Mutating a two-helix minibinder against pseudouridine synthase

Target, a pseudouridine synthase from the Bacteroidota/Chlorobiota group: MPSKNPPSADFSSGNHPKKISGRIEAAGTPKPRAARPMKRVPKKGDKSGQKPLGEAITEPMRLNRYLAASGVASRRKADELIASGQVSVNNQVVTEMGVMVTPGDRVVMNGKTLTPQNYLYILLNKPENTITTVEDERGRRTVMDLVVLPEKHHARIYPVGRLDRDTVGVLLLTNDGELANRLMHPRFEIEKYYLAETAKSVKPSTLEVLMEGVELEEDGWAKMDEADYIALPERTKIGIKLHEGKNRQIRRMLEVVGHEVKFLERVRYAGLTVEGLRRGKWRHLTPAEVRQLRRLVKLR

Starting binder, 69 residues: MSEEELRRFLRFQNRFFRIFLKSQRRFREYVRENPGEDQEEYAKEYRHFLRFHARFLQDSDDDFLAMLR

Co-folded model of the target and the binder:
Amino acid sequence: MPSKNPPSADFSSGNHPKKISGRIEAAGTPKPRAARPMKRVPKKGDKSGQKPLGEAITEPMRLNRYLAASGVASRRKADELIASGQVSVNNQVVTEMGVMVTPGDRVVMNGKTLTPQNYLYILLNKPENTITTVEDERGRRTVMDLVVLPEKHHARIYPVGRLDRDTVGVLLLTNDGELANRLMHPRFEIEKYYLAETAKSVKPSTLEVLMEGVELEEDGWAKMDEADYIALPERTKIGIKLHEGKNRQIRRMLEVVGHEVKFLERVRYAGLTVEGLRRGKWRHLTPAEVRQLRRLVKLR
Amino acid sequence: MSEEELRRFLRFQNRFFRIFLKSQRRFREYVRENPGEDQEEYAKEYRHFLRFHARFLQDSDDDFLAMLR
């Protein structure tokens, strides 16, 4: 970069920012999603393959994709189910690969008619004091209390990964099980960026130690991919890049090197940010954001 | 890409760009007010600061470009 400003083809031309609050917290959408926290939705329980109603297809689709879209199997397992004779189309068992399902066809497996599910992709700006779980038996506030959706969808979405109770920032929720599983799988090394604020100034040598790694009790060697100052001269706001997600990893690593974390925000997850979204608010992902996530994990 | 998606990217980038400019000014003032401190330590601090912002911007641009595909 010829100046201290990092270059960007599109963003460099407009990168003299207006005076805007330097808060890490993104500006949320105005009020349209400010529903009061609701009482916990009762868990629906697994009723032996019972599925919410989906939508009929409008274009022909391969049978193995139809099974995957109906939530009964991965595409690979769908091929196995077809080959083993467990699937019928219009009351005829189908074992051949490449069979097309047309609009109006009735697909049955195990005595149940299958329909594709509507996928949801929810981005939440998670606030403090909120547990990342679908249901908490101790009745504490969960991320599910903040995401108010029609009843037919609510019991089927879940958070992708976890943020600690007092960690804030970007959190994805979805019912797209294959996408969620891949995003959480270590092999994809999904990038996460955090802002950590420490109680006291952190020396450059301490940043180097964090990047070389430290030993965590019961979890072995852990390191930060990057650890750098976001702001100066205080040296208390540290930008951290990780691809791991060990329990309380950033907090524990900083504790090992003698620093207390006062504030922790995940500012970026798999390229997603909560900019424009107020703390505690949520929105749907755009089609472009969904495509980006799927490409990161080698899905179509 | 929608206009709203573009605005979100620009606001996100501008947020950190403003932090960068403010810190740069404040650090220069701090160094000036503390001339007896270890200048090599100041250089290390500043290099870490520069690295964060350079990498953060590059990753933001990569995400933006990926969304155009």
């Amino acid at each position: 970069m010829p100046s201290k400003n990092p270059p960007s083809a599109d963003f460099s031309s407009g990168n003299h920012p207006k005076k805007i609050s330097g808060r890490i917290e993104a500006a949320g959408t105005p009020k349209p999603r400010a529903a009061r926290p609701m009482k916990r939705v009762p868990k629906k329980g697994d009723k032996s393959g019972q599925k919410p109603l989906g939508e009929a297809i409008t274009e022909p689709m391969r049978l193995n994709r139809y099974l995957a879209a109906s939530g009964v199997a991965s595409r690979r397992k769908a091929d196995e189910l077809i080959a083993s004779g467990q699937v019928s189309v219009n009351n005829q068992v189908v074992t051949e690969m490449g069979v097309m399902v047309t609009p109006g066809d009735r697909v049955v497996m195990n005595g149940k008619t299958l329909t594709p599910q509507n996928y949801l992709y929810i981005l939440l700006n998670k606030p403090e004091n909120t547990i990342t779980t679908v249901e908490d038996e101790r009745g504490r506030r969960t991320v599910m209390d903040l995401v108010v959706l029609p009843e037919k969808h609510h019991a089927r979405i879940y958070p992708v990964g976890r943020l600690d109770r007092d960690t804030v920032g970007v959190l994805l929720l979805t019912n797209d099980g294959e996408l969620a599983n891949r995003l959480m799988h270590p092999r994809f090394e999904i990038e996460k960026y955090y802002l950590a604020e420490t109680a006291k100034s952190v020396k450059p040598s301490t940043l180097e130690v964090l990047m070389e790694g430290v030993e965590l009790e019961e979890d072995g060697w852990a390191k930060m991919d990057e650890a750098d100052y976001i702001a100066l001269p205080e040296r208390t706001k540290i930008g951290i890049k990780l691809h791991e997600g060990k329990n309380r990893q950033i907090r524990r690593m900083l504790e090992v090197v003698g620093h207390e974390v006062k504030f922790l925000e995940r500012v970026r997850y798999a390229g997603l940010t909560v900019e424009g979204l107020r703390r505690g608010k949520w929105r749907h992902l755009t089609p472009a954001e969904v495509r980006q996530l799927r490409r990161l994990v080698k899905l179509r | 890409m929608s206009e709203e998606e573009l605005r979100r990217f620009l606001r996100f980038q501008n947020r950190f760009f403003r932090i960068f400019l403010k810190s740069q000014r404040r650090f220069r003032e701090y160094v000036r007010e503390n001339p007896g401190e270890d200048q090599e330590e100041y250089a290390k601090e500043y290099r870490h600061f520069l690295r964060f912002h350079a990498r953060f911007l590059q990753d933001s641009d990569d995400d933006f470009l990926a969304m155009l595909r």

The binder lays two helices across the target's strands and loops. They meet over a nonpolar stretch, target I230 to P233, while helix 2 also runs past target P204, D228, Y193 and R268. All structures and binding outcomes here are computed predictions, with no affinity measurements behind them.

Each mutant is compared with the template, the best design so far. Mutations always refer to the binder.

1. What does A66D do near the end of helix 2? Result: predicted binding is much weaker. A66 hydrogen-bonds through its backbone to target R295. Aspartate might seem a natural partner for arginine, but the mutant cannot be placed reliably, leaving the cause unclear.

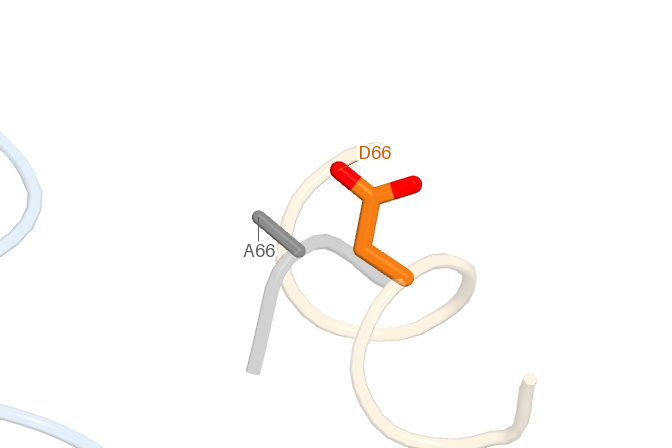
A66D overlaid on the template's pose, with no target residue near enough to draw; close-ups show old side chains gray, new ones orange and target residues blue. Only one of the repeated predictions is pictured each time, with dashes for its possible hydrogen bonds; the description keeps to bonds found in a majority of the models.

2. How does E41L fare early in helix 2? Result: the mutant is far less likely to bind, by the model. E41 rests against target P204, a contact leucine could plausibly make, yet no dependable pose emerges. The glutamate may matter beyond that contact.

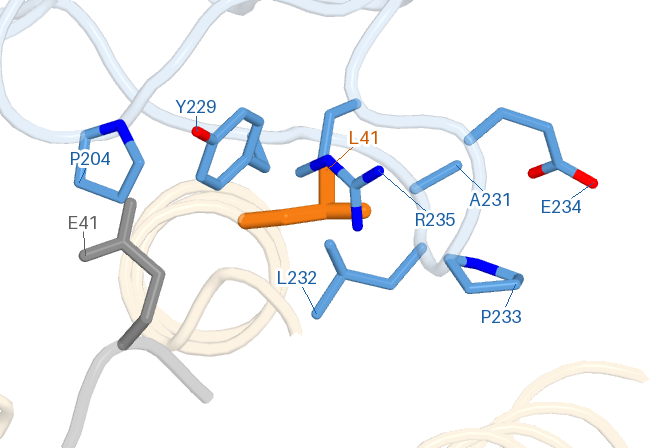
E41L overlaid on the template's pose, near target P204, Y229 and A231 to R235.

3. What happens with F12N in helix 1? Result: predicted binding is about the same. The phenylalanine touches target T273 and E275; the small, polar asparagine reaches only E275. The pose shifts and binder R15 loses its salt bridge to E275, but the ring appears dispensable.

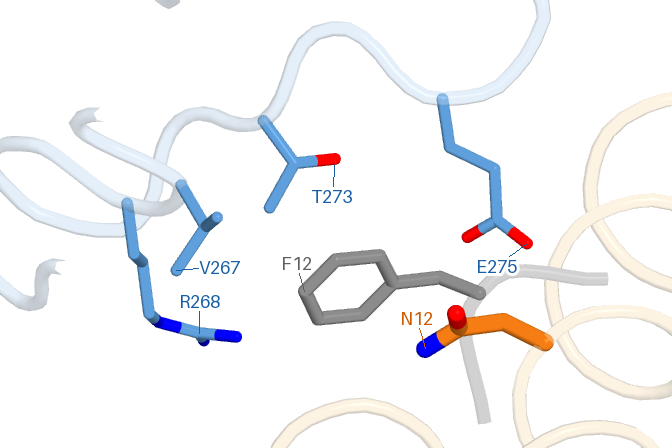
F12N with target V267, R268, T273 and E275.

4. Does L68I, at the tail of helix 2, make a difference? Result: predicted binding is far weaker. L68 has no consistent target contact, and the mutant has no trustworthy pose, so contacts offer no explanation. Isoleucine's branch near the backbone may suit the helix less well.

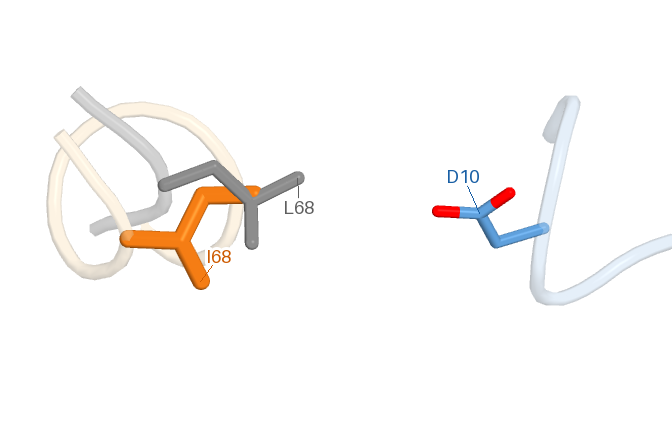
L68I overlaid on the template's pose, near target D10.

5. What about R51P, midway along helix 2? Result: by the model, binding is much less likely. R51 lies against target D228 and forms a salt bridge with it. Proline removes the charge and tends to break helices; either could explain why the model finds no convincing complex.

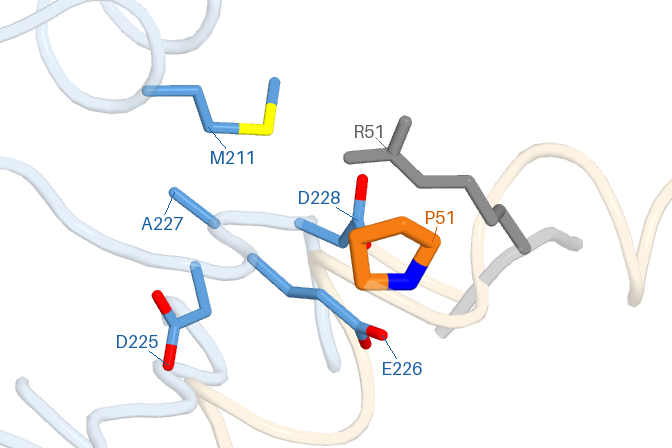
R51P overlaid on the template's pose, near target M211 and D225 to D228.

6. How does H53Y play out in helix 2? Result: much weaker predicted binding. H53 hydrogen-bonds to the backbone of target I230, whereas the mutant's placement is uncertain. Tyrosine is longer and probably cannot put its polar group in the same spot.

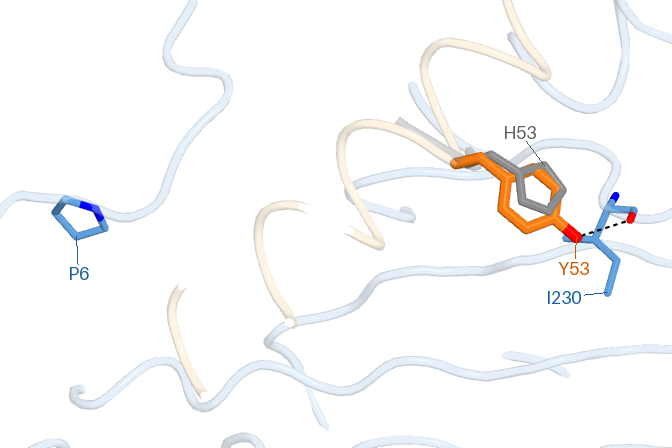
H53Y with target P6 and I230.

7. What comes of F56L, one turn further along? Result: predicted binding is stronger, and this mutant becomes the template. Leucine touches target Y193, as phenylalanine did. The pose shifts and binder M67 gains contact with target E289, suggesting that the smaller side chain lets the end of helix 2 settle closer.

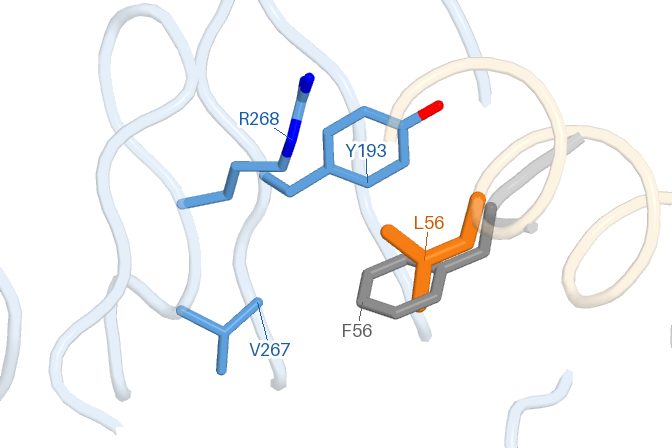
F56L with target Y193, V267 and R268.

8. What does D63T do, late in helix 2? Result: the mutant is more likely to bind, by the model, and the template now carries F56L/D63T. Aspartate's salt bridge to target R268 gives way to a hydrogen bond, and threonine also nestles against target G271. Combining a hydroxyl with a methyl group seems to suit this spot better than charge does.

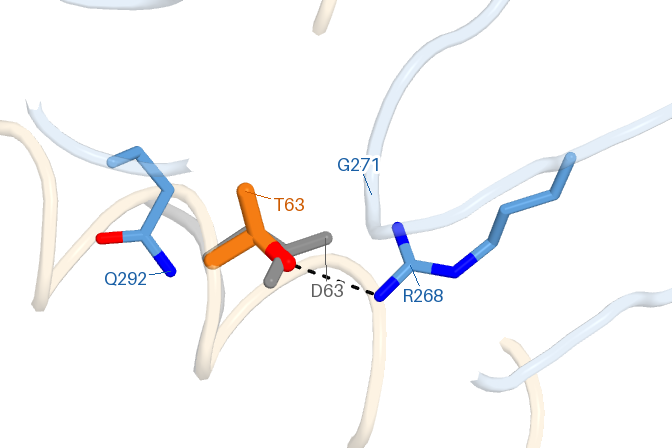
D63T with target R268, G271 and Q292.

9. And H53F? Result: predicted binding is far weaker. Phenylalanine touches target I230 but cannot make histidine's hydrogen bond to its backbone, and binder F16 moves from I230 to target L195. Together with H53Y, this suggests that the position needs a precisely placed polar group more than a ring.

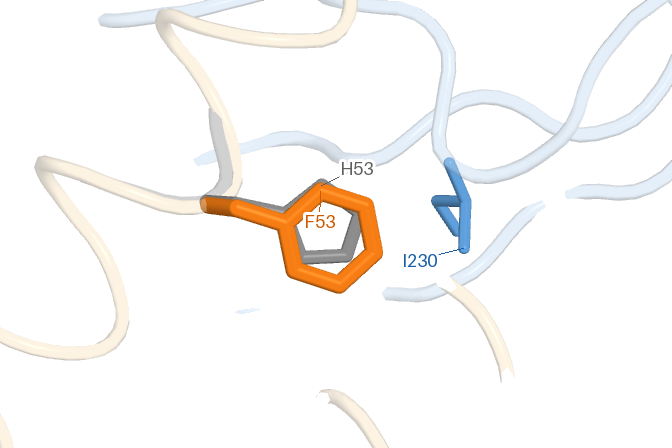
H53F with target I230.

10. How does F49L fare in helix 2? Result: predicted binding is essentially unchanged. Phenylalanine contacts target I230 and L232, while leucine contacts A231 and L232. Binder E45 and H48 gain contacts as I19 and S23 lose some, so this nonpolar patch seems to accommodate either shape.

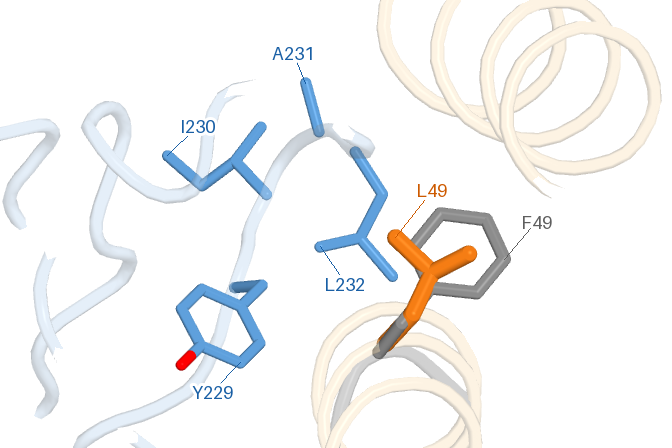
F49L with target Y229 to L232.

11. What follows from F52Y, in the middle of helix 2? Result: the model rates binding far less likely. F52 sits among target Y193, D228, I230 and G239. With one added hydroxyl, the binder has no reliable pose. The site probably lacks room or a partner for that group.

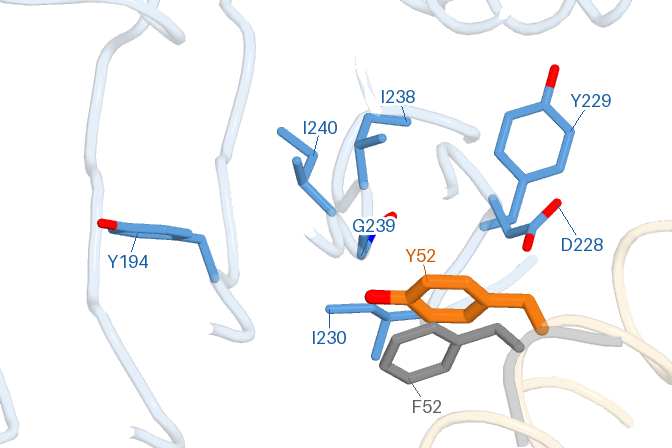
F52Y overlaid on the template's pose, near target Y194, D228 to I230 and I238 to I240.

12. What does the charge reversal R51E do? Result: predicted binding is much weaker. Arginine touches target M211 and pairs with D228; glutamate holds no lasting contact. The pose shifts, costing distant contacts such as the salt bridge from binder R8 to target E289. Repulsion from D228 is plausible, and both substitutions at 51 sacrifice the bridge to it.

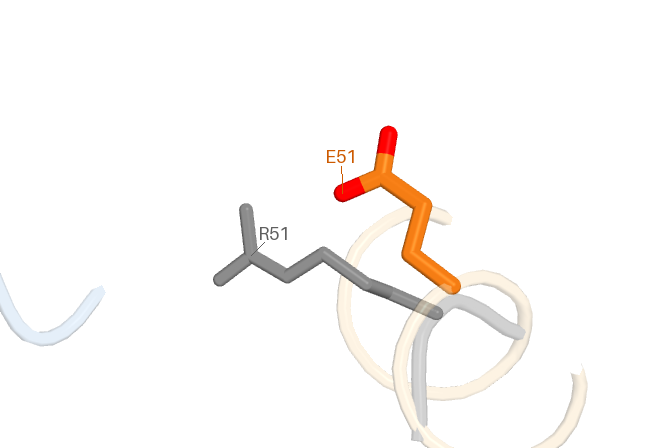
R51E with the old binder overlaid on the new pose and no target residue near enough to draw.

13. What about T63S? Result: far weaker predicted binding. Serine keeps the hydrogen bond to target R268 but loses contact with G271. The pose shifts, and binder H48 no longer rests against target D228. Since only a methyl group is removed, its fit against G271 likely contributes to threonine's advantage.

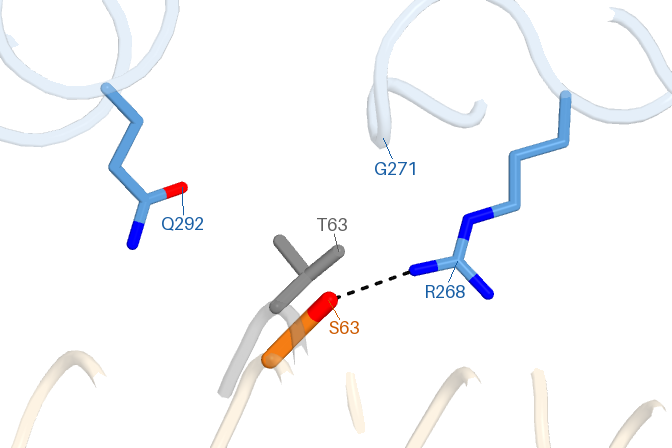
T63S with target R268, G271 and Q292.

14. How does Y46F affect helix 2? Result: the mutant is less likely to bind, by the model. Both rings only graze target L232. The pose shifts and binder R11 loses contact with target E275, but the local contacts do not reveal why the hydroxyl matters.

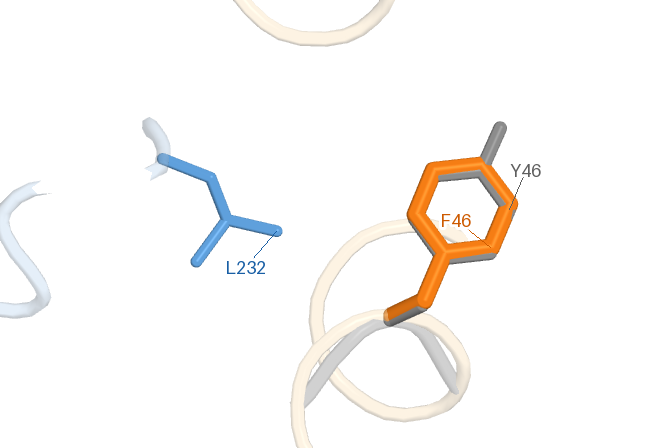
Y46F with target L232.

15. What does E5D do at the start of helix 1? Result: little change in predicted binding. The shorter acid still touches and hydrogen-bonds to target T286. It also comes near the like charge of target E289, apparently at little cost.

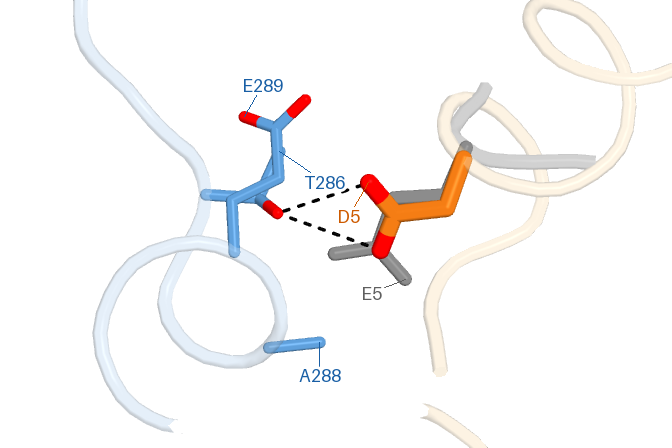
E5D with target T286, A288 and E289.

16. And R8F, one turn along? Result: predicted binding stays about level. Arginine forms a salt bridge with target E289 but sits beside the positive target R283. Phenylalanine touches both without a charge, so losing an attraction and a repulsion may roughly cancel.

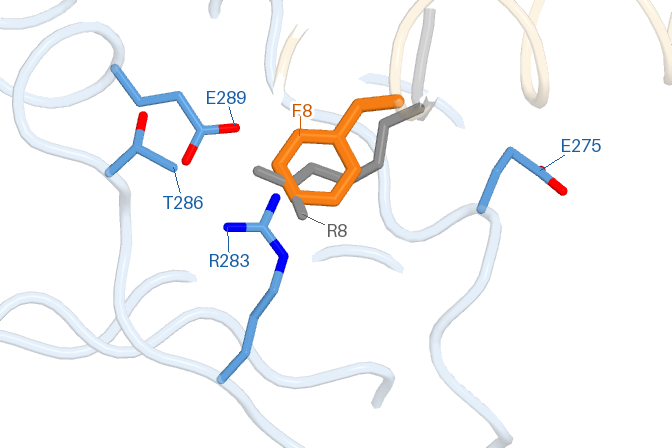
R8F with target E275, R283, T286 and E289.

The best design overall is F56L/D63T, with a confidently modelled interface and much stronger predicted binding than the start.

Final binder: MSEEELRRFLRFQNRFFRIFLKSQRRFREYVRENPGEDQEEYAKEYRHFLRFHARLLQDSDDTFLAMLR

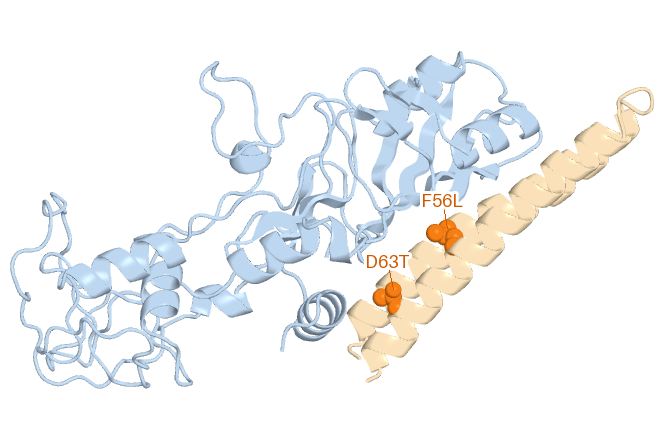
The final complex, with the target pale blue, the binder pale orange and the side chains changed from the start as orange spheres.

What does this target want from a binder? The predictions put most weight on helix 2. They favor arginine at 51 to pair with target D228, phenylalanine at 52 against I230 and G239, and histidine at 53 to bond with the I230 backbone. Further along, they prefer leucine at 56 beside Y193, and threonine at 63 to engage both R268 and G271. Position 49 takes phenylalanine or leucine. Helix 1 tolerates the individual changes tried at 5, 8 and 12, though its contacts with target I230 to E234 remain untested.

The predictions argue against proline or an acid at 51, tyrosine at 52, larger rings at 53 and serine at 63. They also favor keeping binder E41, Y46, A66 and L68, even though their sparse contacts do little to explain why.